Mutating a minibinder against an antirepressor protein domain

The target is the antirepressor protein ant N-terminal domain-containing protein from Betaproteobacteria.

Target sequence: MSKITFQIEYAGLQLTIGKNERGEDVTPLKPIVTEVLGLNWTTQYEKVTKSTFLMRELGVCIPLKGYADDQKREQICIKLDRVAYYLMTINPDRVRANGNISGAEYLEAKISEWADALHDYEEMGVAFNLNHYKMQEFRMKTDRFIAQVIAIKNKTEPKNDRALLEQMILSRAKETGYPYQPDLIDTPAAK

Starting minibinder: MSKKEKRKELAKELQEAFKEFEKSYEEYGEFLEENGLDTEENIREARRIALPAIKLYFETMDALQ

Every structure and outcome here comes from prediction, with no affinity measured.

1. Lys3Glu reverses a charge at the start of the binder's first helix, where the lysine rests on the target's Pro158. Relative to the starting design, our template, the mutation gives an equivalent predicted binder. Glutamate rests on the same proline, so charge seems to matter little here. The template stays.

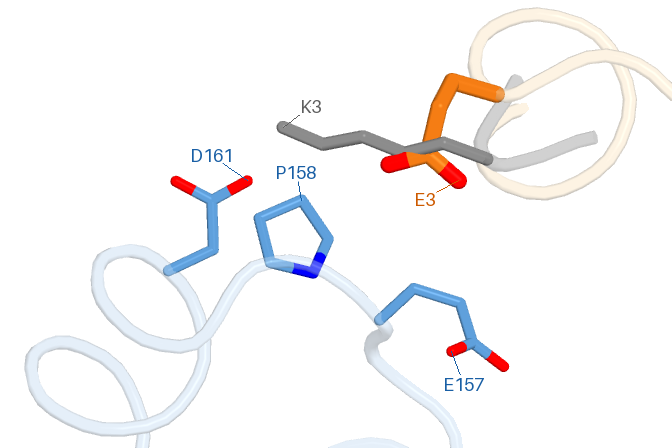
Lys3Glu beside the target's Glu157, Pro158 and Asp161, with the old side chain gray, the new one orange and target residues blue. In every panel, a dashed line is a polar contact in that particular model; the text follows the consensus of the predictions, so the two can differ.

2. Asn42Tyr, in the second helix, replaces a residue that only grazes the target's Asn131. In predicted binding, the advantage goes to the variant, which becomes the template. Tyrosine reaches the target's Gly12 and Lys110 and hydrogen-bonds to the latter. That reach may help, though the binder's Arg7 and Pro52 also gain contacts.

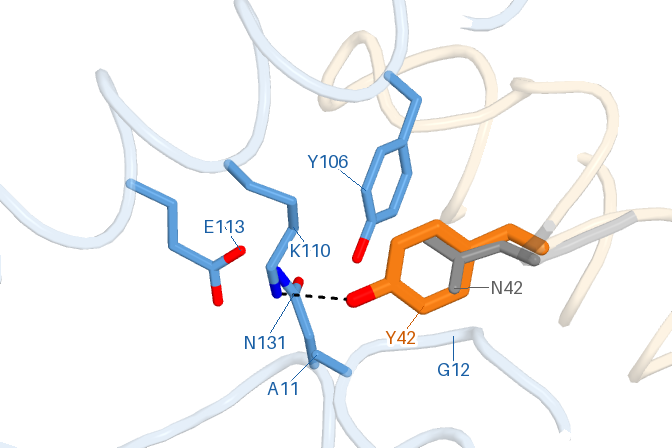
Asn42Tyr near the target's Gly12, Lys110 and Asn131, with the old binder laid onto the new pose.

3. Phe31Glu swaps out a first-helix ring that lies against the target's Leu130, Asn131 and Lys134. Predicted binding is far down, and the template stays. The variant cannot be placed reliably on the target. A charged carboxylate is probably a poor substitute for a ring covering leucine and the hydrocarbon stem of lysine.

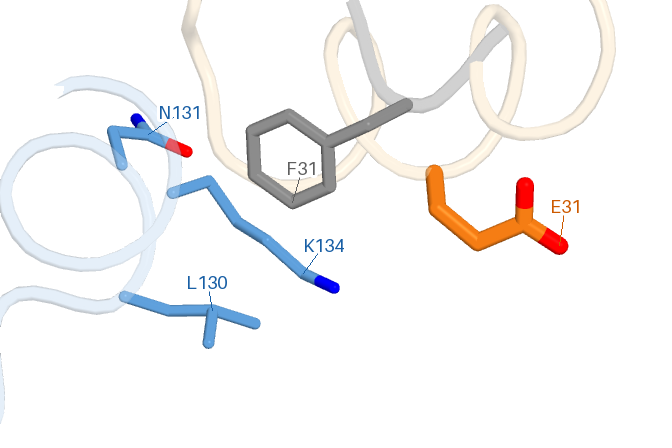
Phe31Glu by the target's Leu130, Asn131 and Lys134, with the variant laid onto the earlier design's pose.

4. Ala46Ile enlarges a second-helix residue that just brushes the target's Met135 and Phe138. The result is an equivalent predicted binder, so alanine remains. Isoleucine meets Phe138, as does the binder's Ala50, but other binder residues already cover that ring, perhaps leaving little to gain.

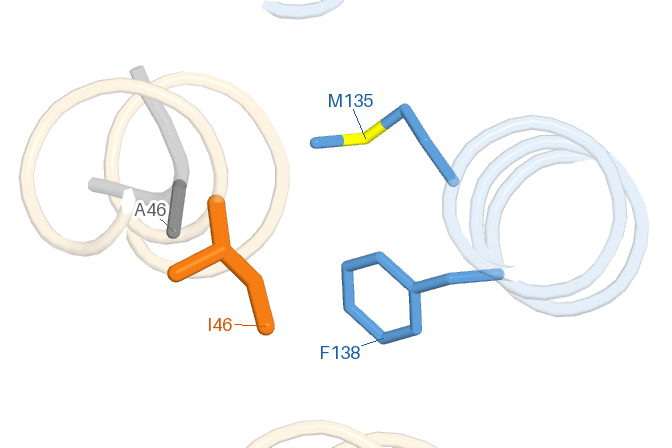
Ala46Ile with the target's Met135 and Phe138.

5. Glu45Asn removes a second-helix charge that sits against the target's Glu9 and Met135. Against the template, the prediction is a tie, and the mutation is dropped. Asparagine keeps only the Met135 contact, suggesting that the acid contributes little.

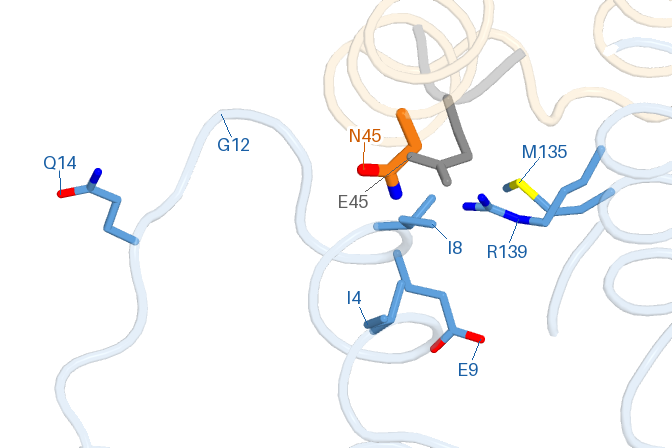
Glu45Asn among the target's Glu9, Met135 and Arg139.

6. Glu59Phe, late in the second helix, replaces a residue that touches the target's Met168 and forms a salt bridge with its Arg172. Modelled binding goes down, and the template holds. Phenylalanine still touches Met168 but cannot pair with the arginine's positive charge, which likely explains the loss.

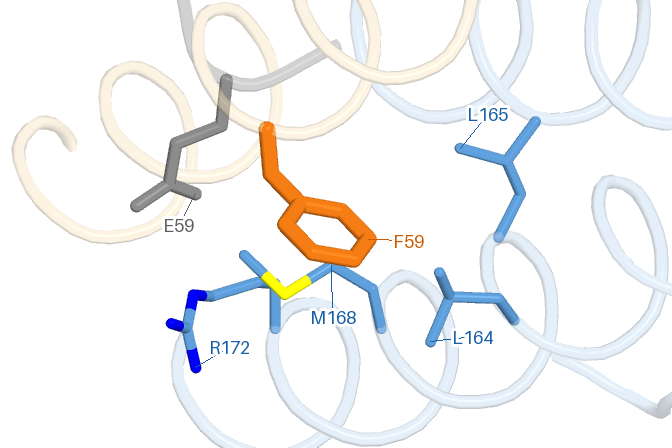
Glu59Phe with the target's Met168 and Arg172.

7. Leu37Gln alters the loop between the binder's helices, where leucine leans on the target's Asn131. The variant is predicted to bind as well as the template and is not kept. Glutamine leans on the same residue, so this spot apparently accepts polar and nonpolar side chains alike.

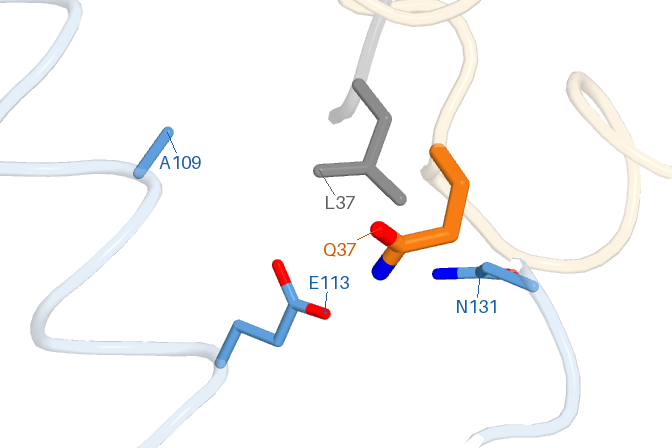
Leu37Gln near the target's Ala109, Glu113 and Asn131.

8. Thr60Trp puts a large ring in the second helix where threonine nestles against the target's Val149 and Leu165. The predicted advantage goes to the template, which stays. Tryptophan keeps Leu165 and reaches the target's Ile152, Lys153 and Thr156, but loses Val149. It may be too large for the spot threonine fills, despite touching more residues.

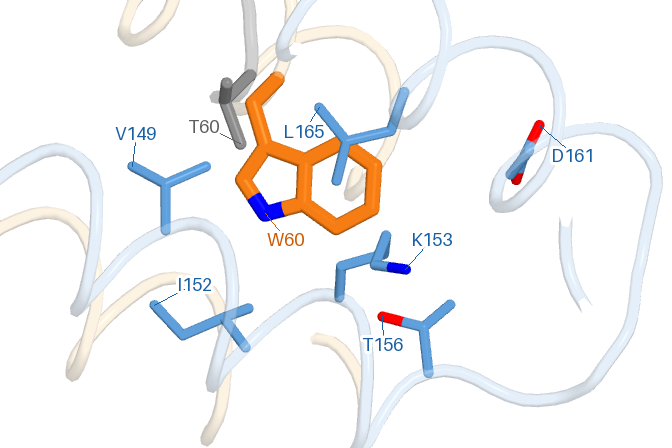
Thr60Trp among the target's Val149, Ile152, Lys153, Thr156 and Leu165.

9. Lys3Tyr returns to the binder's tip, where lysine now only skims the target's Glu157 and Pro158. Computed binding is flat, and lysine remains. Tyrosine lies on Pro158 and hydrogen-bonds to the target's Asp161, while the binder's Arg7, Leu10 and Arg48 lose contacts. These changes may cancel, or the tip may simply matter little.

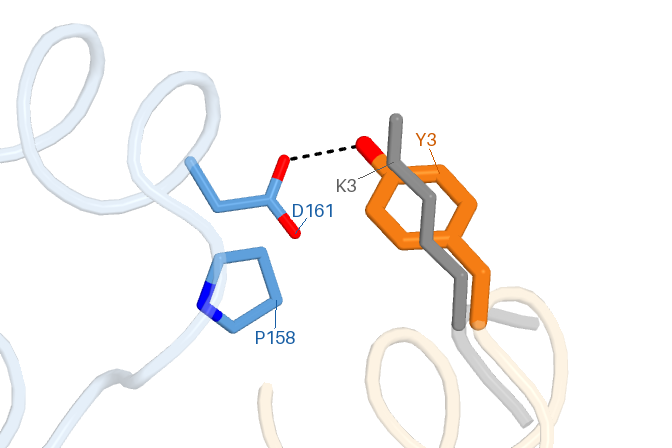
Lys3Tyr by the target's Pro158 and Asp161, with the old binder laid onto the new pose.

10. Glu45Ala trims away the side chain lying against the target's Glu9 and Met135. Relative to the template, this makes an equivalent predicted binder, and it is not adopted. Alanine hardly reaches Met135. Together with step 5, this suggests that position 45 carries little of the interface.

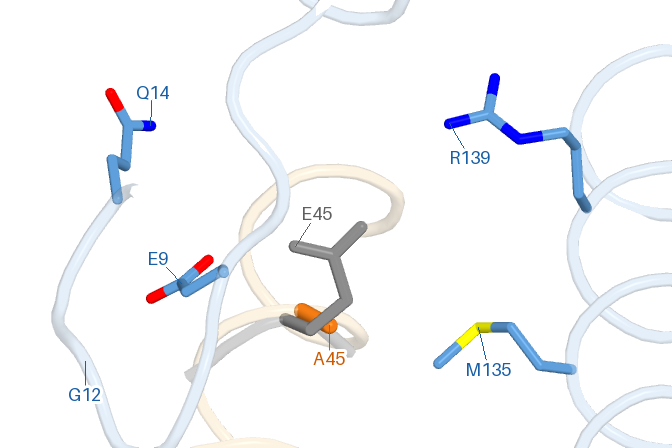
Glu45Ala near the target's Glu9, Met135 and Arg139.

11. Leu14Phe enlarges a first-helix residue that sits against the target's Phe145 and Ile152. The template has the predicted advantage and is retained. The new ring touches Ile152 and the target's Val149 but leaves Phe145, and a few contacts elsewhere disappear. Both side chains are hydrophobic, so bulk or shape is the likely problem.

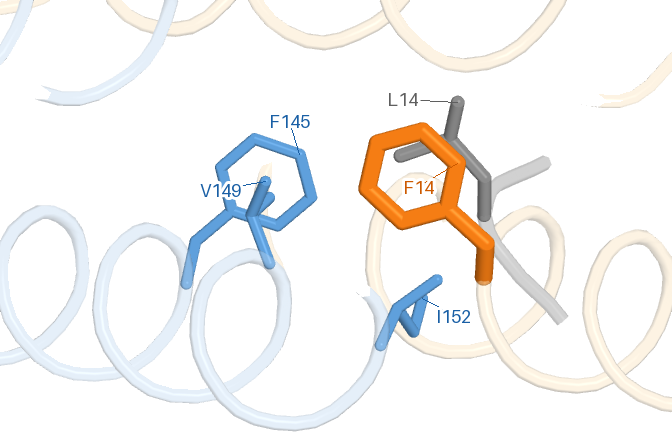
Leu14Phe with the target's Phe145, Val149 and Ile152.

12. Ile49Tyr changes a second-helix residue surrounded by the target's Met135, Phe138, Arg139 and Thr142. Predicted binding goes up, and this variant becomes the template. Tyrosine gives up Phe138, keeps the other neighbors, extends to the target's Thr176 and hydrogen-bonds to Arg139. A ring with a polar tip plausibly suits this partly greasy, partly polar patch.

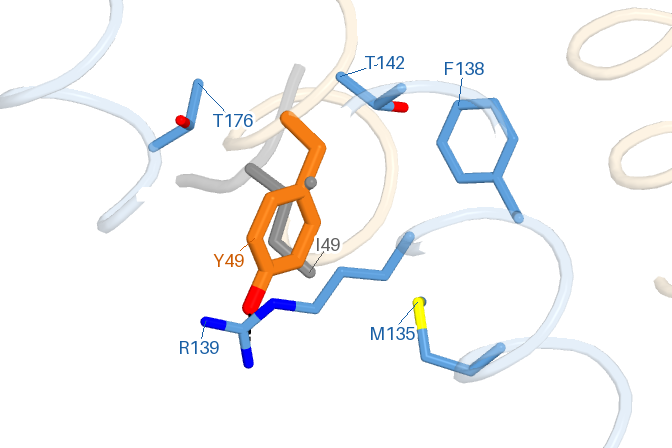
Ile49Tyr among the target's Met135, Phe138, Arg139, Thr142 and Thr176.

13. Lys3Glu/Tyr42Ser/Glu45Met/Ala63Val changes the binder in several places at once. In the template, Lys3 has no stable contact, and Tyr42 now only brushes the target's Lys110, Glu113, Asn131 and Met135. Glu45 touches the target's Met135 near the like-charged Glu9, while Ala63, ending the second helix, grazes its Leu164, Leu165 and Met168. The combination makes a better predicted binder and becomes the template. Glu3, Ser42 and Met45 make only faint contact, whereas Val63 settles against both leucines, Met168 and the target's Asp161. Filling that mostly hydrophobic patch could help, as could removing the charge near Glu9, but no single mutation can be credited.

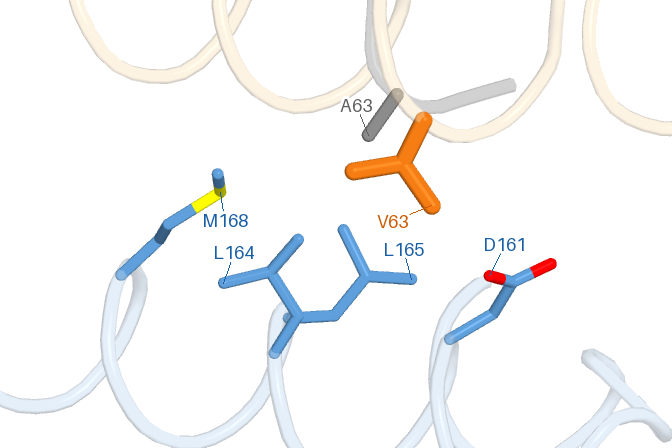
Ala63Val with the target's Asp161, Leu164, Leu165 and Met168.

14. Ala53Arg brings a long, charged side chain to the middle of the second helix, where alanine faces the target's Phe145. The template wins by a wide predicted margin and stays. Arginine forms a salt bridge with the target's Asp143 and a hydrogen bond with its Thr176, but the binder's Phe21 and Ala50 lose the target's Phe138, and Tyr49 loses its Thr142. Wedging so much bulk and charge into the core probably disrupts the surrounding fit.

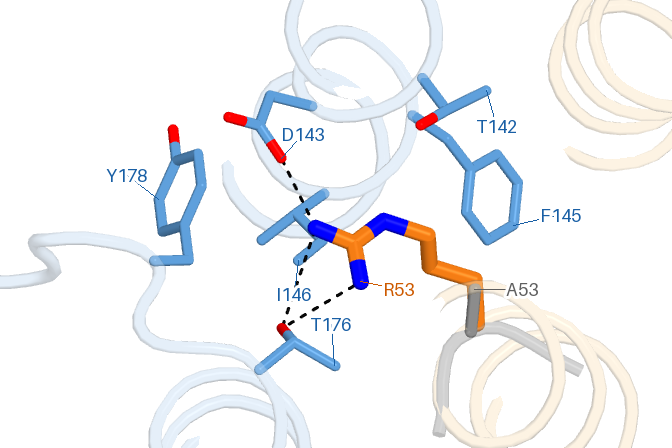
Ala53Arg among the target's Thr142, Asp143, Phe145, Ile146 and Thr176.

15. Glu59Val again replaces the glutamate that touches the target's Met168 and pairs with its Arg172. Expected binding is down, so glutamate remains. Valine keeps Met168, though the binder's Val63 loses it. Small and large hydrophobic replacements have now both cost predicted binding, pointing to the missing salt bridge.

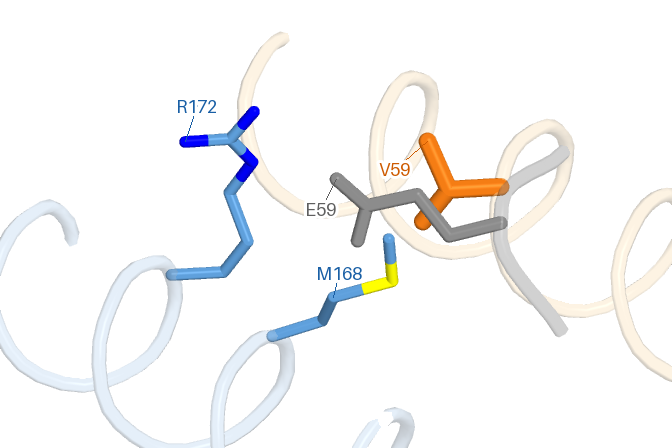
Glu59Val with the target's Met168 and Arg172.

16. Leu14Ala shrinks the residue lying against the target's Phe145 and Ile152. The variant is an equivalent predicted binder, and the template stands. Alanine scarcely touches either residue, while the binder's Leu56 picks up the target's Phe145 and Ile146, perhaps compensating. Position 14 seems to tolerate less bulk more readily than more.

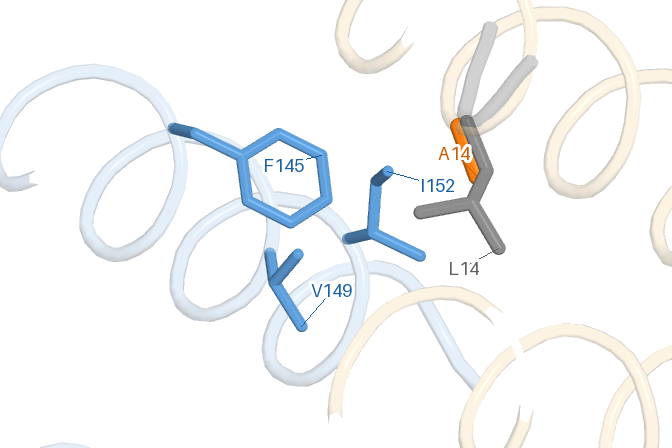
Leu14Ala near the target's Phe145, Val149 and Ile152.

The best design is the template from step 13, which differs from the start by Lys3Glu/Asn42Ser/Glu45Met/Ile49Tyr/Ala63Val. It is predicted to bind far better than the starting design, with a confidently modelled interface.

Final minibinder: MSEKEKRKELAKELQEAFKEFEKSYEEYGEFLEENGLDTEESIRMARRYALPAIKLYFETMDVLQ

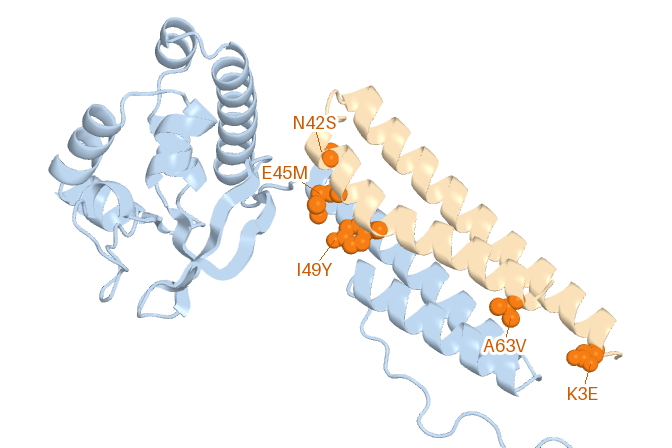
The final complex, with the target pale blue, the binder pale orange and side chains that differ from the start as orange spheres.

For this target, the predictions favor two helices presenting a largely hydrophobic face, edged with complementary charges. The binder's Phe18, Phe21, Tyr25, Tyr28 and Tyr57 cover the stretch around the target's Phe138 and Phe145, and Leu56 meets its Val149, Met168 and Ile169, although none of these binder residues was mutated. Among the tested positions, the predictions favor an aromatic ring at 31, tyrosine at 49, a small residue at 53, an acid at 59 facing the target's Arg172, and a compact side chain at 60. Valine at 63 fits well, but was tried only alongside other mutations. Tyrosine at 42 helped at first, yet the best design does without it, and positions 3, 37, 45 and 46 tolerate the changes tried.

The predictions argue against glutamate at 31, arginine at 53, hydrophobic replacements at 59, and bulky rings at 14 or 60. Extra contacts, even a new salt bridge, seem to offer little when they disturb the existing fit.